# Side-chain replacements in a nanobody against a bovine lipoyl-binding domain

A surface that interleaves charged groups with small apolar patches poses a chemical problem, because covering the patches also strips water from their polar neighbours. The site examined here was such a surface, on the lipoyl-binding domain of the dihydrolipoyllysine-residue acetyltransferase component of the Bos taurus pyruvate dehydrogenase complex. All structures and outcomes came from computation, and none from experiment.

Target sequence: HQKVPLPSLSPTMQAGTIARWEKKEGEKINEGELIAEVETDKATVGFESVEECYMAKILVAEGTRDVPVGAIICITV

Starting nanobody sequence: QVQLQESGGGLVQAGGSLRLSCAASGYTVSGSSMGWYRQAPGKEREFVAAIFRSGHIFYADSVKGRFTISRDNAKNTVYLQMNSLKPEDTAVYYCAAIEFERGSASFYWGQGTQVTVSS

Backbone model:
């Protein structure tokens, strides 16, 4: 399994809010598909999976504010 | 070598339009996530727009509805159409190639093009 940290989506990003999960637990995630949309102070931007996997567990609920870059937000398999 | 070359910047009156281009060489735009960022003097470089390899498009709140990012895969070029320009849009605009990895994103920058919006 893989622990997925919140990536930096901008050179100066330090934290973000999980605005929406694009995948449910148990769902297949193809390479390049959006995993989540992340709200920063200036934008809402998604991030994509780098590999084919399955969503095993969501650790940070939608709407959780000030999630730091690097915090583990979900687990994939 | 990967090279990103921006063009299309200049001086424009408020309310006007500009189209920025970012030509890539040594790098394939169609298989990549690409973005536009900007930096005004004394400020941090900020996100403007991105088009991801999947085709998803995102905009900064401050430009949504006024700016449009697009790409032309045949020309290996990314564009930023900027309409209804405001003085606060004044900045150096940078094209970026964005490589997502587990836990991070890597940014490969162009040299930048100056956009100046006069009131």
């Amino acid at each position: 399994h893989q622990k997925v940290p919140l990536p930096s989506l901008s050179p100066t990003m330090q934290a973000g809010t999980i605005a929406r999960w694009e995948k449910k637990e148990g769902e297949k995630i193809n390479e390049g598909e959006l995993i989540a949309e992340v709200e920063t102070d200036k934008a809402t931007v998604g991030f994509e999976s780098v590999e084919e996997c399955y969503m095993a567990k969501i650790l940070v609920a939608e709407g959780t504010r000030d999630v730091p870059v690097g915090a583990i937000i979900c687990i994939t398999v | 070598q990967v090279q990103l070359q921006e063009s299309g910047g200049g001086l424009v009156q408020a309310g006007g339009s500009l189209r920025l281009s970012c030509a890539a060489s040594g790098y394939t735009v169609s298989g990549s996530s690409m973005g536009w960022y900007r930096q005004a003097p004394g400020k941090e470089r900020e996100f403007v727009a991105a088009i991801f390899r999947s085709g998803h498009i995102f905009y900064a709140d401050s430009v949504k509805g006024r700016f449009t990012i697009s790409r032309d895969n045949a020309k290996n070029t990314v564009y930023l159409q900027m309409n209804s320009l405001k003085p606060e849009d004044t900045a150096v605009y940078y094209c970026a190639a964005i490589e997502f990895e587990r836990g991070s994103a890597s940014f490969y920058w162009g040299q930048g093009t100056q956009v100046t919006v006069s009131s």

Numbering is sequential along each chain and follows no antibody scheme, and residues belong to the nanobody unless assigned to the target. In the starting model, CDR2 lay across the strands bearing target L34, V45 and E48, while CDR3 reached target Q2 and E51 and joined framework aromatics around target P11. Each variant was compared with the parent sequence, meaning the best design at that point.

## 1. F52K+Y59L

The variant F52K+Y59L was predicted to bind more weakly and was discarded. In CDR2, F52 had rested against target L34, G46 and E48, whereas Y59 only grazed target A43. No reliable pose emerged, so the loss could not be traced to particular contacts or to either replacement.

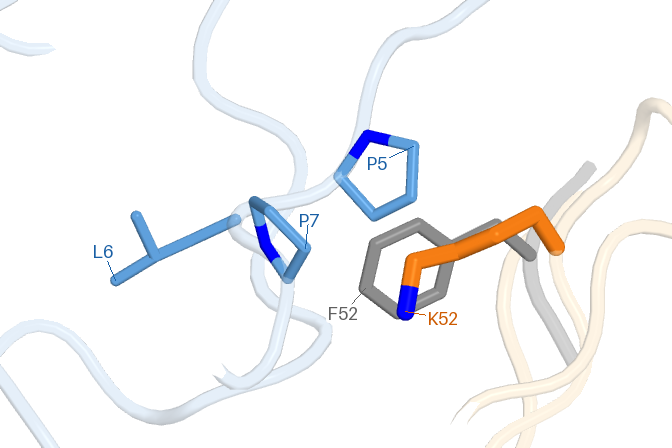
F52K near target P5, L6 and P7, with the parent laid onto the new pose; close-ups show old side chains in gray, new ones in orange and target residues in blue. The close-ups each come from a single predicted structure, whose polar contacts are dashed; the text goes by what most predictions agree on, which may be fewer bonds.

## 2. F58W

On its own, F58W was computed to be unfavorable, and phenylalanine was retained. This CDR2 ring had covered target L34, E37, V45 and G46. The larger indole may have fitted that patch poorly, although the variant could not be placed with confidence.

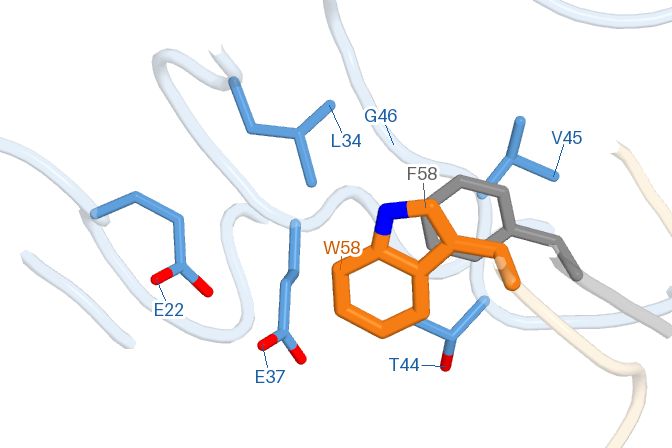
F58W beside target L34, E37, V45 and G46.

## 3. R102L+F107L

The modelled interface deteriorated with R102L+F107L, which was rejected. In CDR3, R102 had lain against target Q2 and formed a salt bridge with target E51, while F107 covered target S10 and P11. Leucine offers neither a charge nor an aromatic face, so either loss could have mattered. The new pose was uncertain.

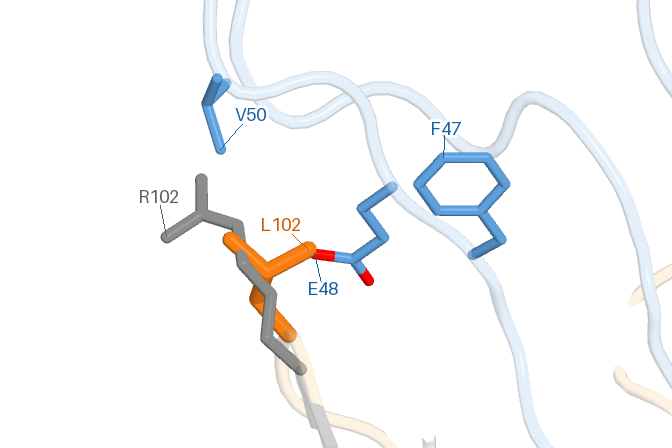
R102L near target F47, E48 and V50, with the parent superposed on the new pose.

## 4. Y59N+F107I

Y59N+F107I was predicted to diminish binding, leaving the starting design as the parent sequence. Y59 had scarcely reached target A43, whereas F107 had lain on target S10 and P11. Aromatic rings pack well on proline, making F107I a plausible cause, but it was not isolated and no dependable pose was obtained.

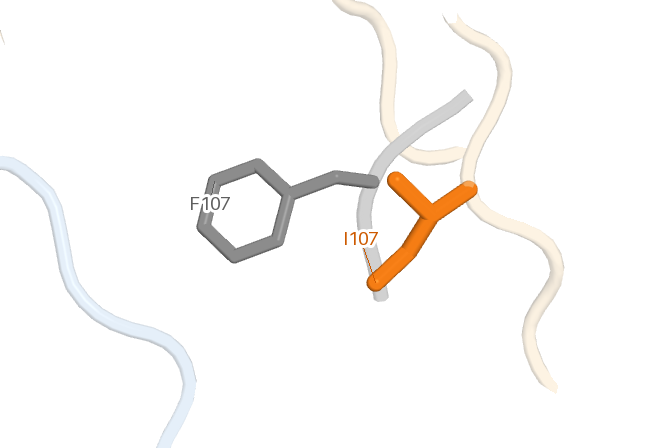
F107I with the parent superposed on the new pose and no target residue close enough to draw.

## 5. E101R

The single replacement E101R was predicted to boost binding and entered the parent sequence. Both side chains at this CDR3 position only brushed target V50, so direct contacts did not explain the gain. Removing a carboxylate may have eased repulsion from the acidic stretch containing target E48 and E51.

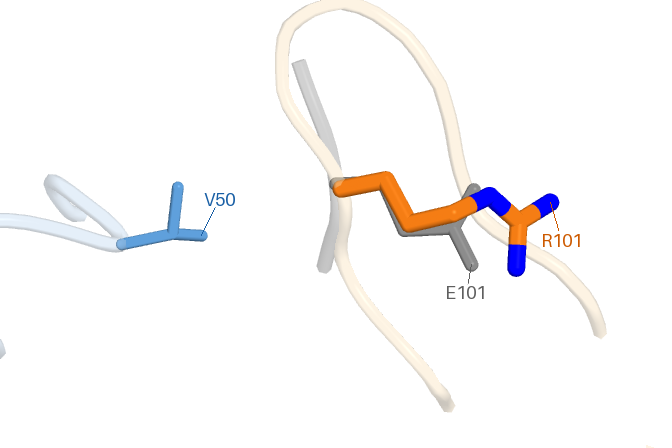
E101R beside target V50.

## 6. F58Y+R102K

Predicted binding was essentially unchanged by F58Y+R102K, which was not adopted. Y58 still covered target V45 and G46 and added a hydrogen bond to target E48, but both it and H56 lost their packing on target L34. K102 preserved the hydrogen bond to target Q2 and the salt bridge with target E51. Both conservative replacements apparently retained the essential chemistry.

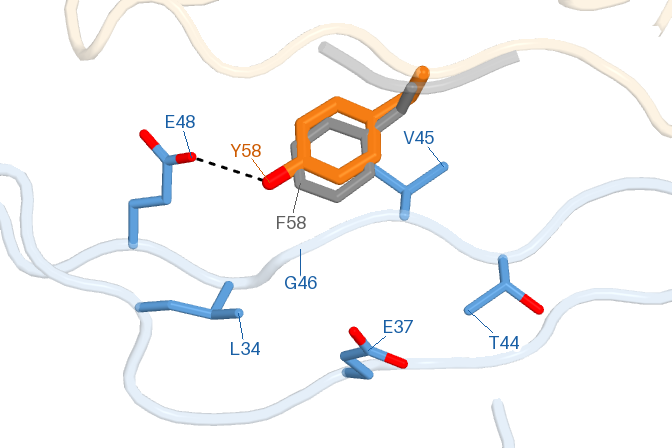
F58Y among target L34, V45, G46 and E48.

## 7. R102Y+S104A

The variant R102Y+S104A was predicted to bind worse and was set aside. Y102 merely skimmed target P5 and V50, giving up the bonds to target Q2 and E51, while residue 104 stayed marginal to target P7. Elsewhere, S33 replaced S54 as a hydrogen-bond partner of target E48, and F107 lost its packing on target P11. The missing cation at 102 seemed the likeliest cause.

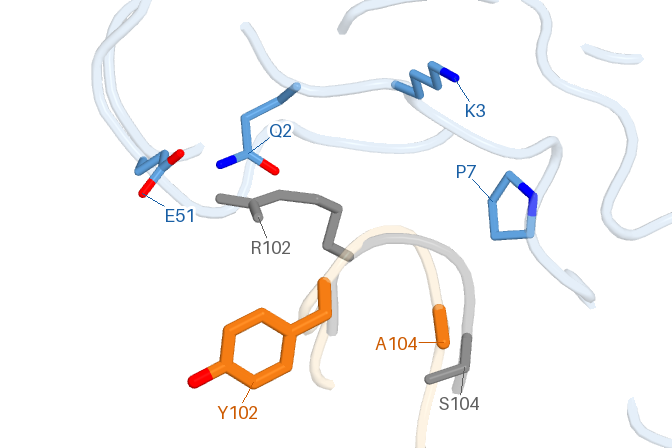
R102Y+S104A with target Q2, K3, P7 and E51.

## 8. F52L+S54R

With F52L+S54R the modelled interface improved, and both replacements were carried forward. F52 had packed against target V45 and E48, whereas L52 made only glancing contacts. R54 gave up the serine's hydrogen bond to target E48, but bonded to the backbone of target E31 and lay along target G32 and E33.

Hydrogen bonds also appeared from S33 to target E48 and from Y37 to the backbone of target L9, although F107 slipped off target P11. An added cation plausibly suited the acidic surroundings of CDR2, but this pair did not separate the two effects.

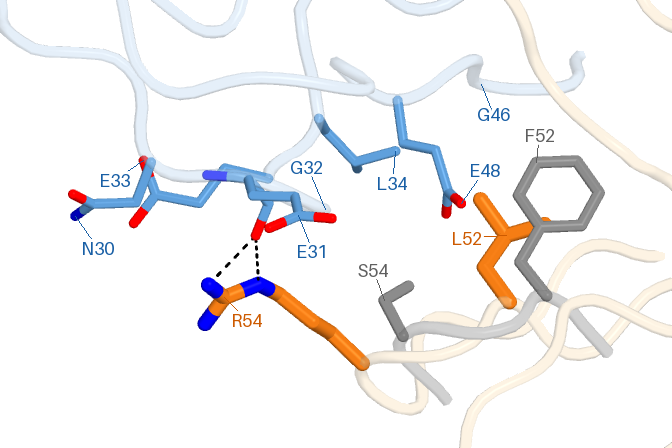
F52L+S54R against target E31, G32, E33, L34 and E48.

## 9. R54Y+R102H

R54Y+R102H was computed to be slightly unfavorable, so the parent sequence stood. H102 lost the bonds to target Q2 and E51 and barely reached target P5. Y54 hydrogen-bonded to target E31 and, through its backbone, to target E48, which also gained H56 as a partner while losing S33. These new bonds may have partly offset the removal of two positive charges.

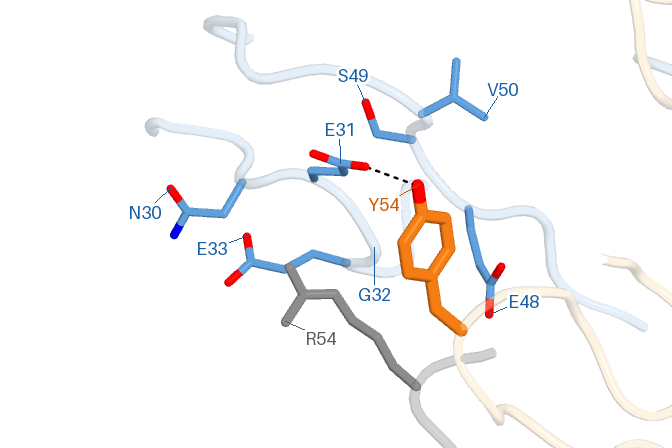
R54Y near target E31, G32, E33 and E48.

## 10. L52M+R101E

Weaker binding was predicted for L52M+R101E, and neither replacement was kept. Both positions remained in only light contact with the target, but R53 lost its salt bridge with target E48, while F100 gained packing on target L9. Since R101E reversed an earlier gain, the restored negative charge was the more probable cause.

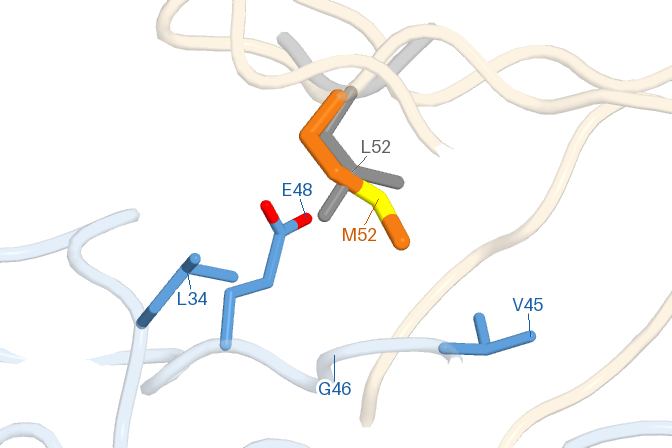
L52M beside target L34, V45, G46 and E48.

## 11. R53Y+F100M

The modelled interface deteriorated sharply with R53Y+F100M, which was rejected. R53 in CDR2 had formed salt bridges with target E31 and E48, and F100 in CDR3 had leaned on target F47 and E48. No trustworthy pose remained. Disturbing both loops around the same glutamate may have removed a central anchor, although the share of each replacement was unknown.

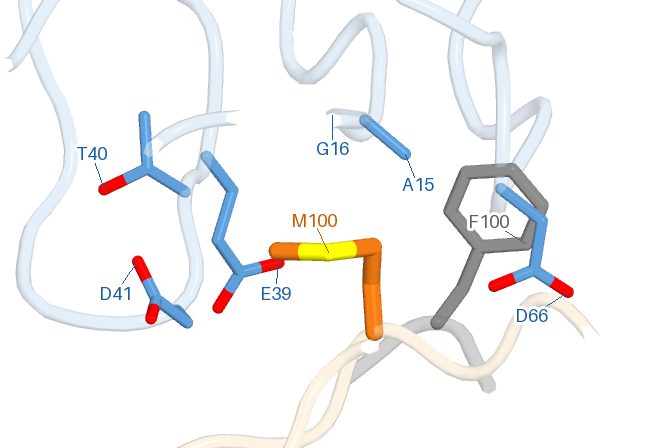
F100M near target A15, G16, E39, T40 and D41, with the parent superposed on the new pose.

## 12. R54E

The R54E variant was predicted to bind far more weakly and was discarded. Arginine had bonded to the backbone of target E31 and lain along target G32 and E33, whereas the glutamate variant found no convincing pose. This isolated charge reversal suggested that a carboxylate at 54 was repelled by the target's glutamates.

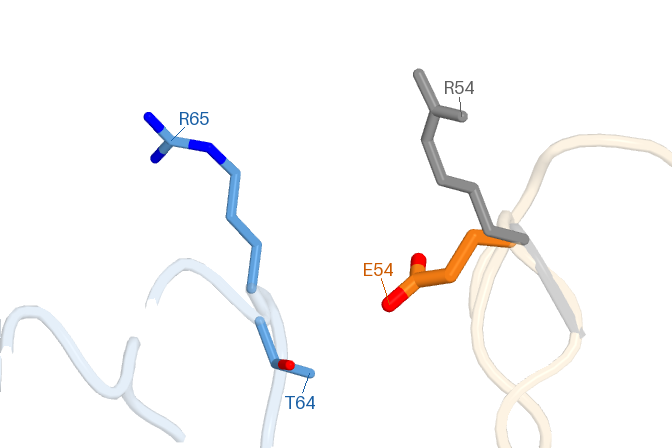
R54E near target T64 and R65, with the parent superposed on the new pose.

## 13. H56N+A105V

H56N+A105V was predicted to bind slightly more tightly and became the parent sequence. N56 kept the contact that histidine had made with target L34. In CDR3, A105 had only grazed target P7 and S8, whereas V105 settled against target P7. The added apolar contact could account for the small gain, although valine was not tested alone.

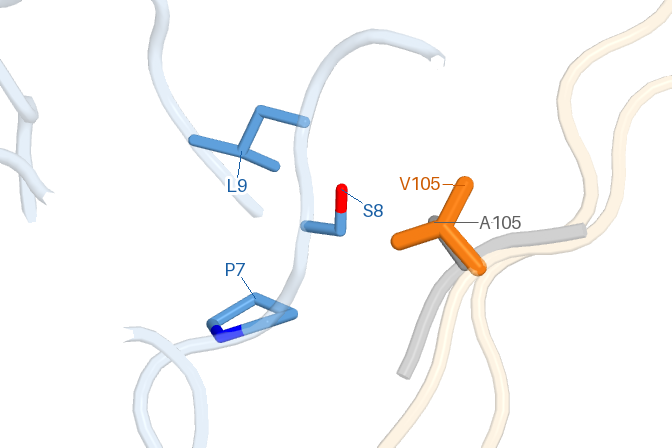
A105V beside target P7, S8 and L9.

## 14. R54G+S104G

R54G+S104G was predicted to diminish binding and was not retained. G54 made a backbone hydrogen bond to target E48 but lost the arginine's contacts with target E31, G32 and E33. Among other shifts, R53 stopped packing on target E31 and G32. Residue 104 had no persistent contact in either form, which pointed to the lost arginine, although greater loop flexibility may have contributed.

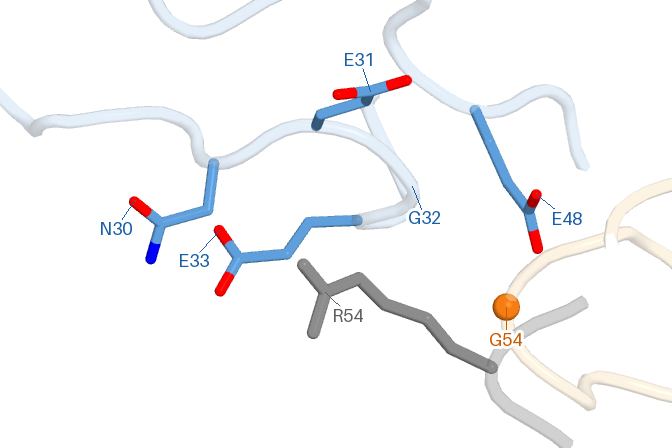
R54G near target E31, G32, E33 and E48.

## 15. L52F

The reversion L52F was computed to be about neutral, and leucine stayed. F52 packed more closely on target L34 and G46, but contacts of R53 with target G32 and of F58 with target E37 were lost. The result suggested that the earlier gain from F52L+S54R had come mainly from the arginine.

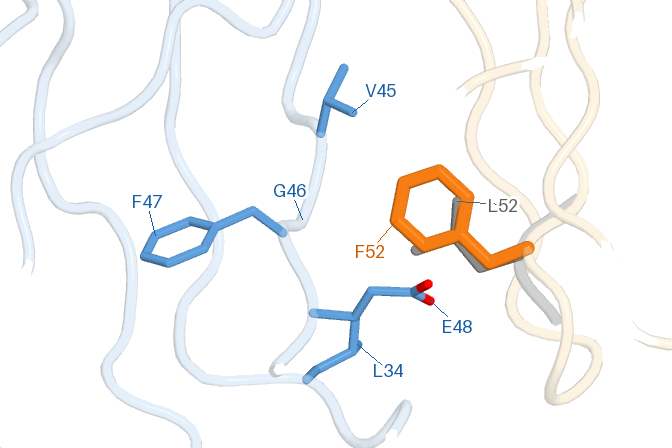
L52F against target L34, V45, G46, F47 and E48.

## 16. R101L

R101L left predicted binding about the same, and the parent sequence was kept. Leucine, like arginine, only brushed target V50. Because an uncharged residue served about equally well, the benefit at 101 probably lay in removing glutamate.

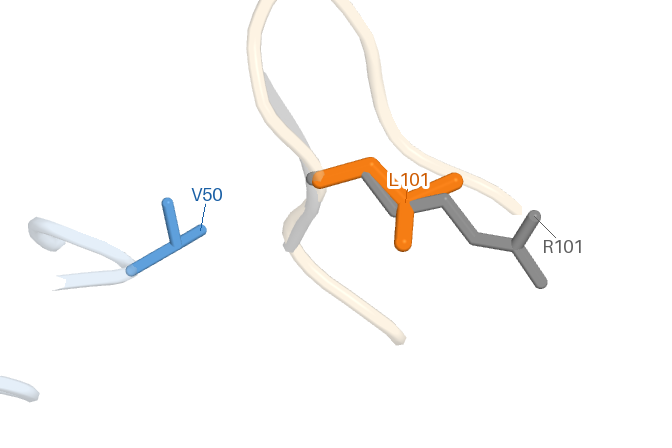
R101L beside target V50.

## The final design and what the target favored

The best design carried F52L+S54R+H56N+E101R+A105V. It was predicted to bind far better than the starting nanobody, and its interface was modelled with moderate confidence.

Final nanobody sequence: QVQLQESGGGLVQAGGSLRLSCAASGYTVSGSSMGWYRQAPGKEREFVAAILRRGNIFYADSVKGRFTISRDNAKNTVYLQMNSLKPEDTAVYYCAAIEFRRGSVSFYWGQGTQVTVSS

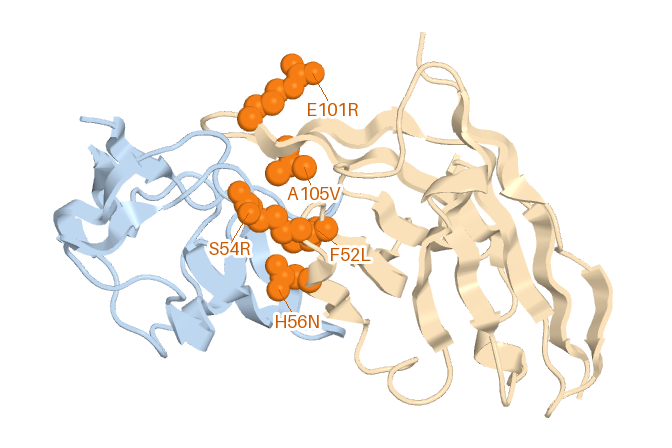
The final complex, with the target in pale blue, the nanobody in pale orange and side chains that differ from the start as orange spheres.

The predictions favored positive side chains facing the target's glutamates. R53 bridged target E31 and E48, R54 followed target E31 to E33, and R102 paired with target E51, a role that lysine also appeared to fill. S33 added a hydrogen bond to target E48.

Aromatic residues supplied much of the modelled packing: F47, F58 and F100 on the target's strands, and Y37, F107 and W109 around target P11. Valine at 105 may have helped by covering target P7. Position 52 accepted leucine or phenylalanine, and position 101 arginine or leucine.

The predictions argued against glutamate at 54 or 101 and tryptophan at 58. Less directly, through paired replacements, they also disfavored losing the cations at 53 and 102 or the rings at 100 and 107. The penalty on acidic residues appeared to be local, since framework E46 formed a salt bridge with target K42. The favored binder therefore matched charge patch by patch while keeping well-sized rings over the apolar surface.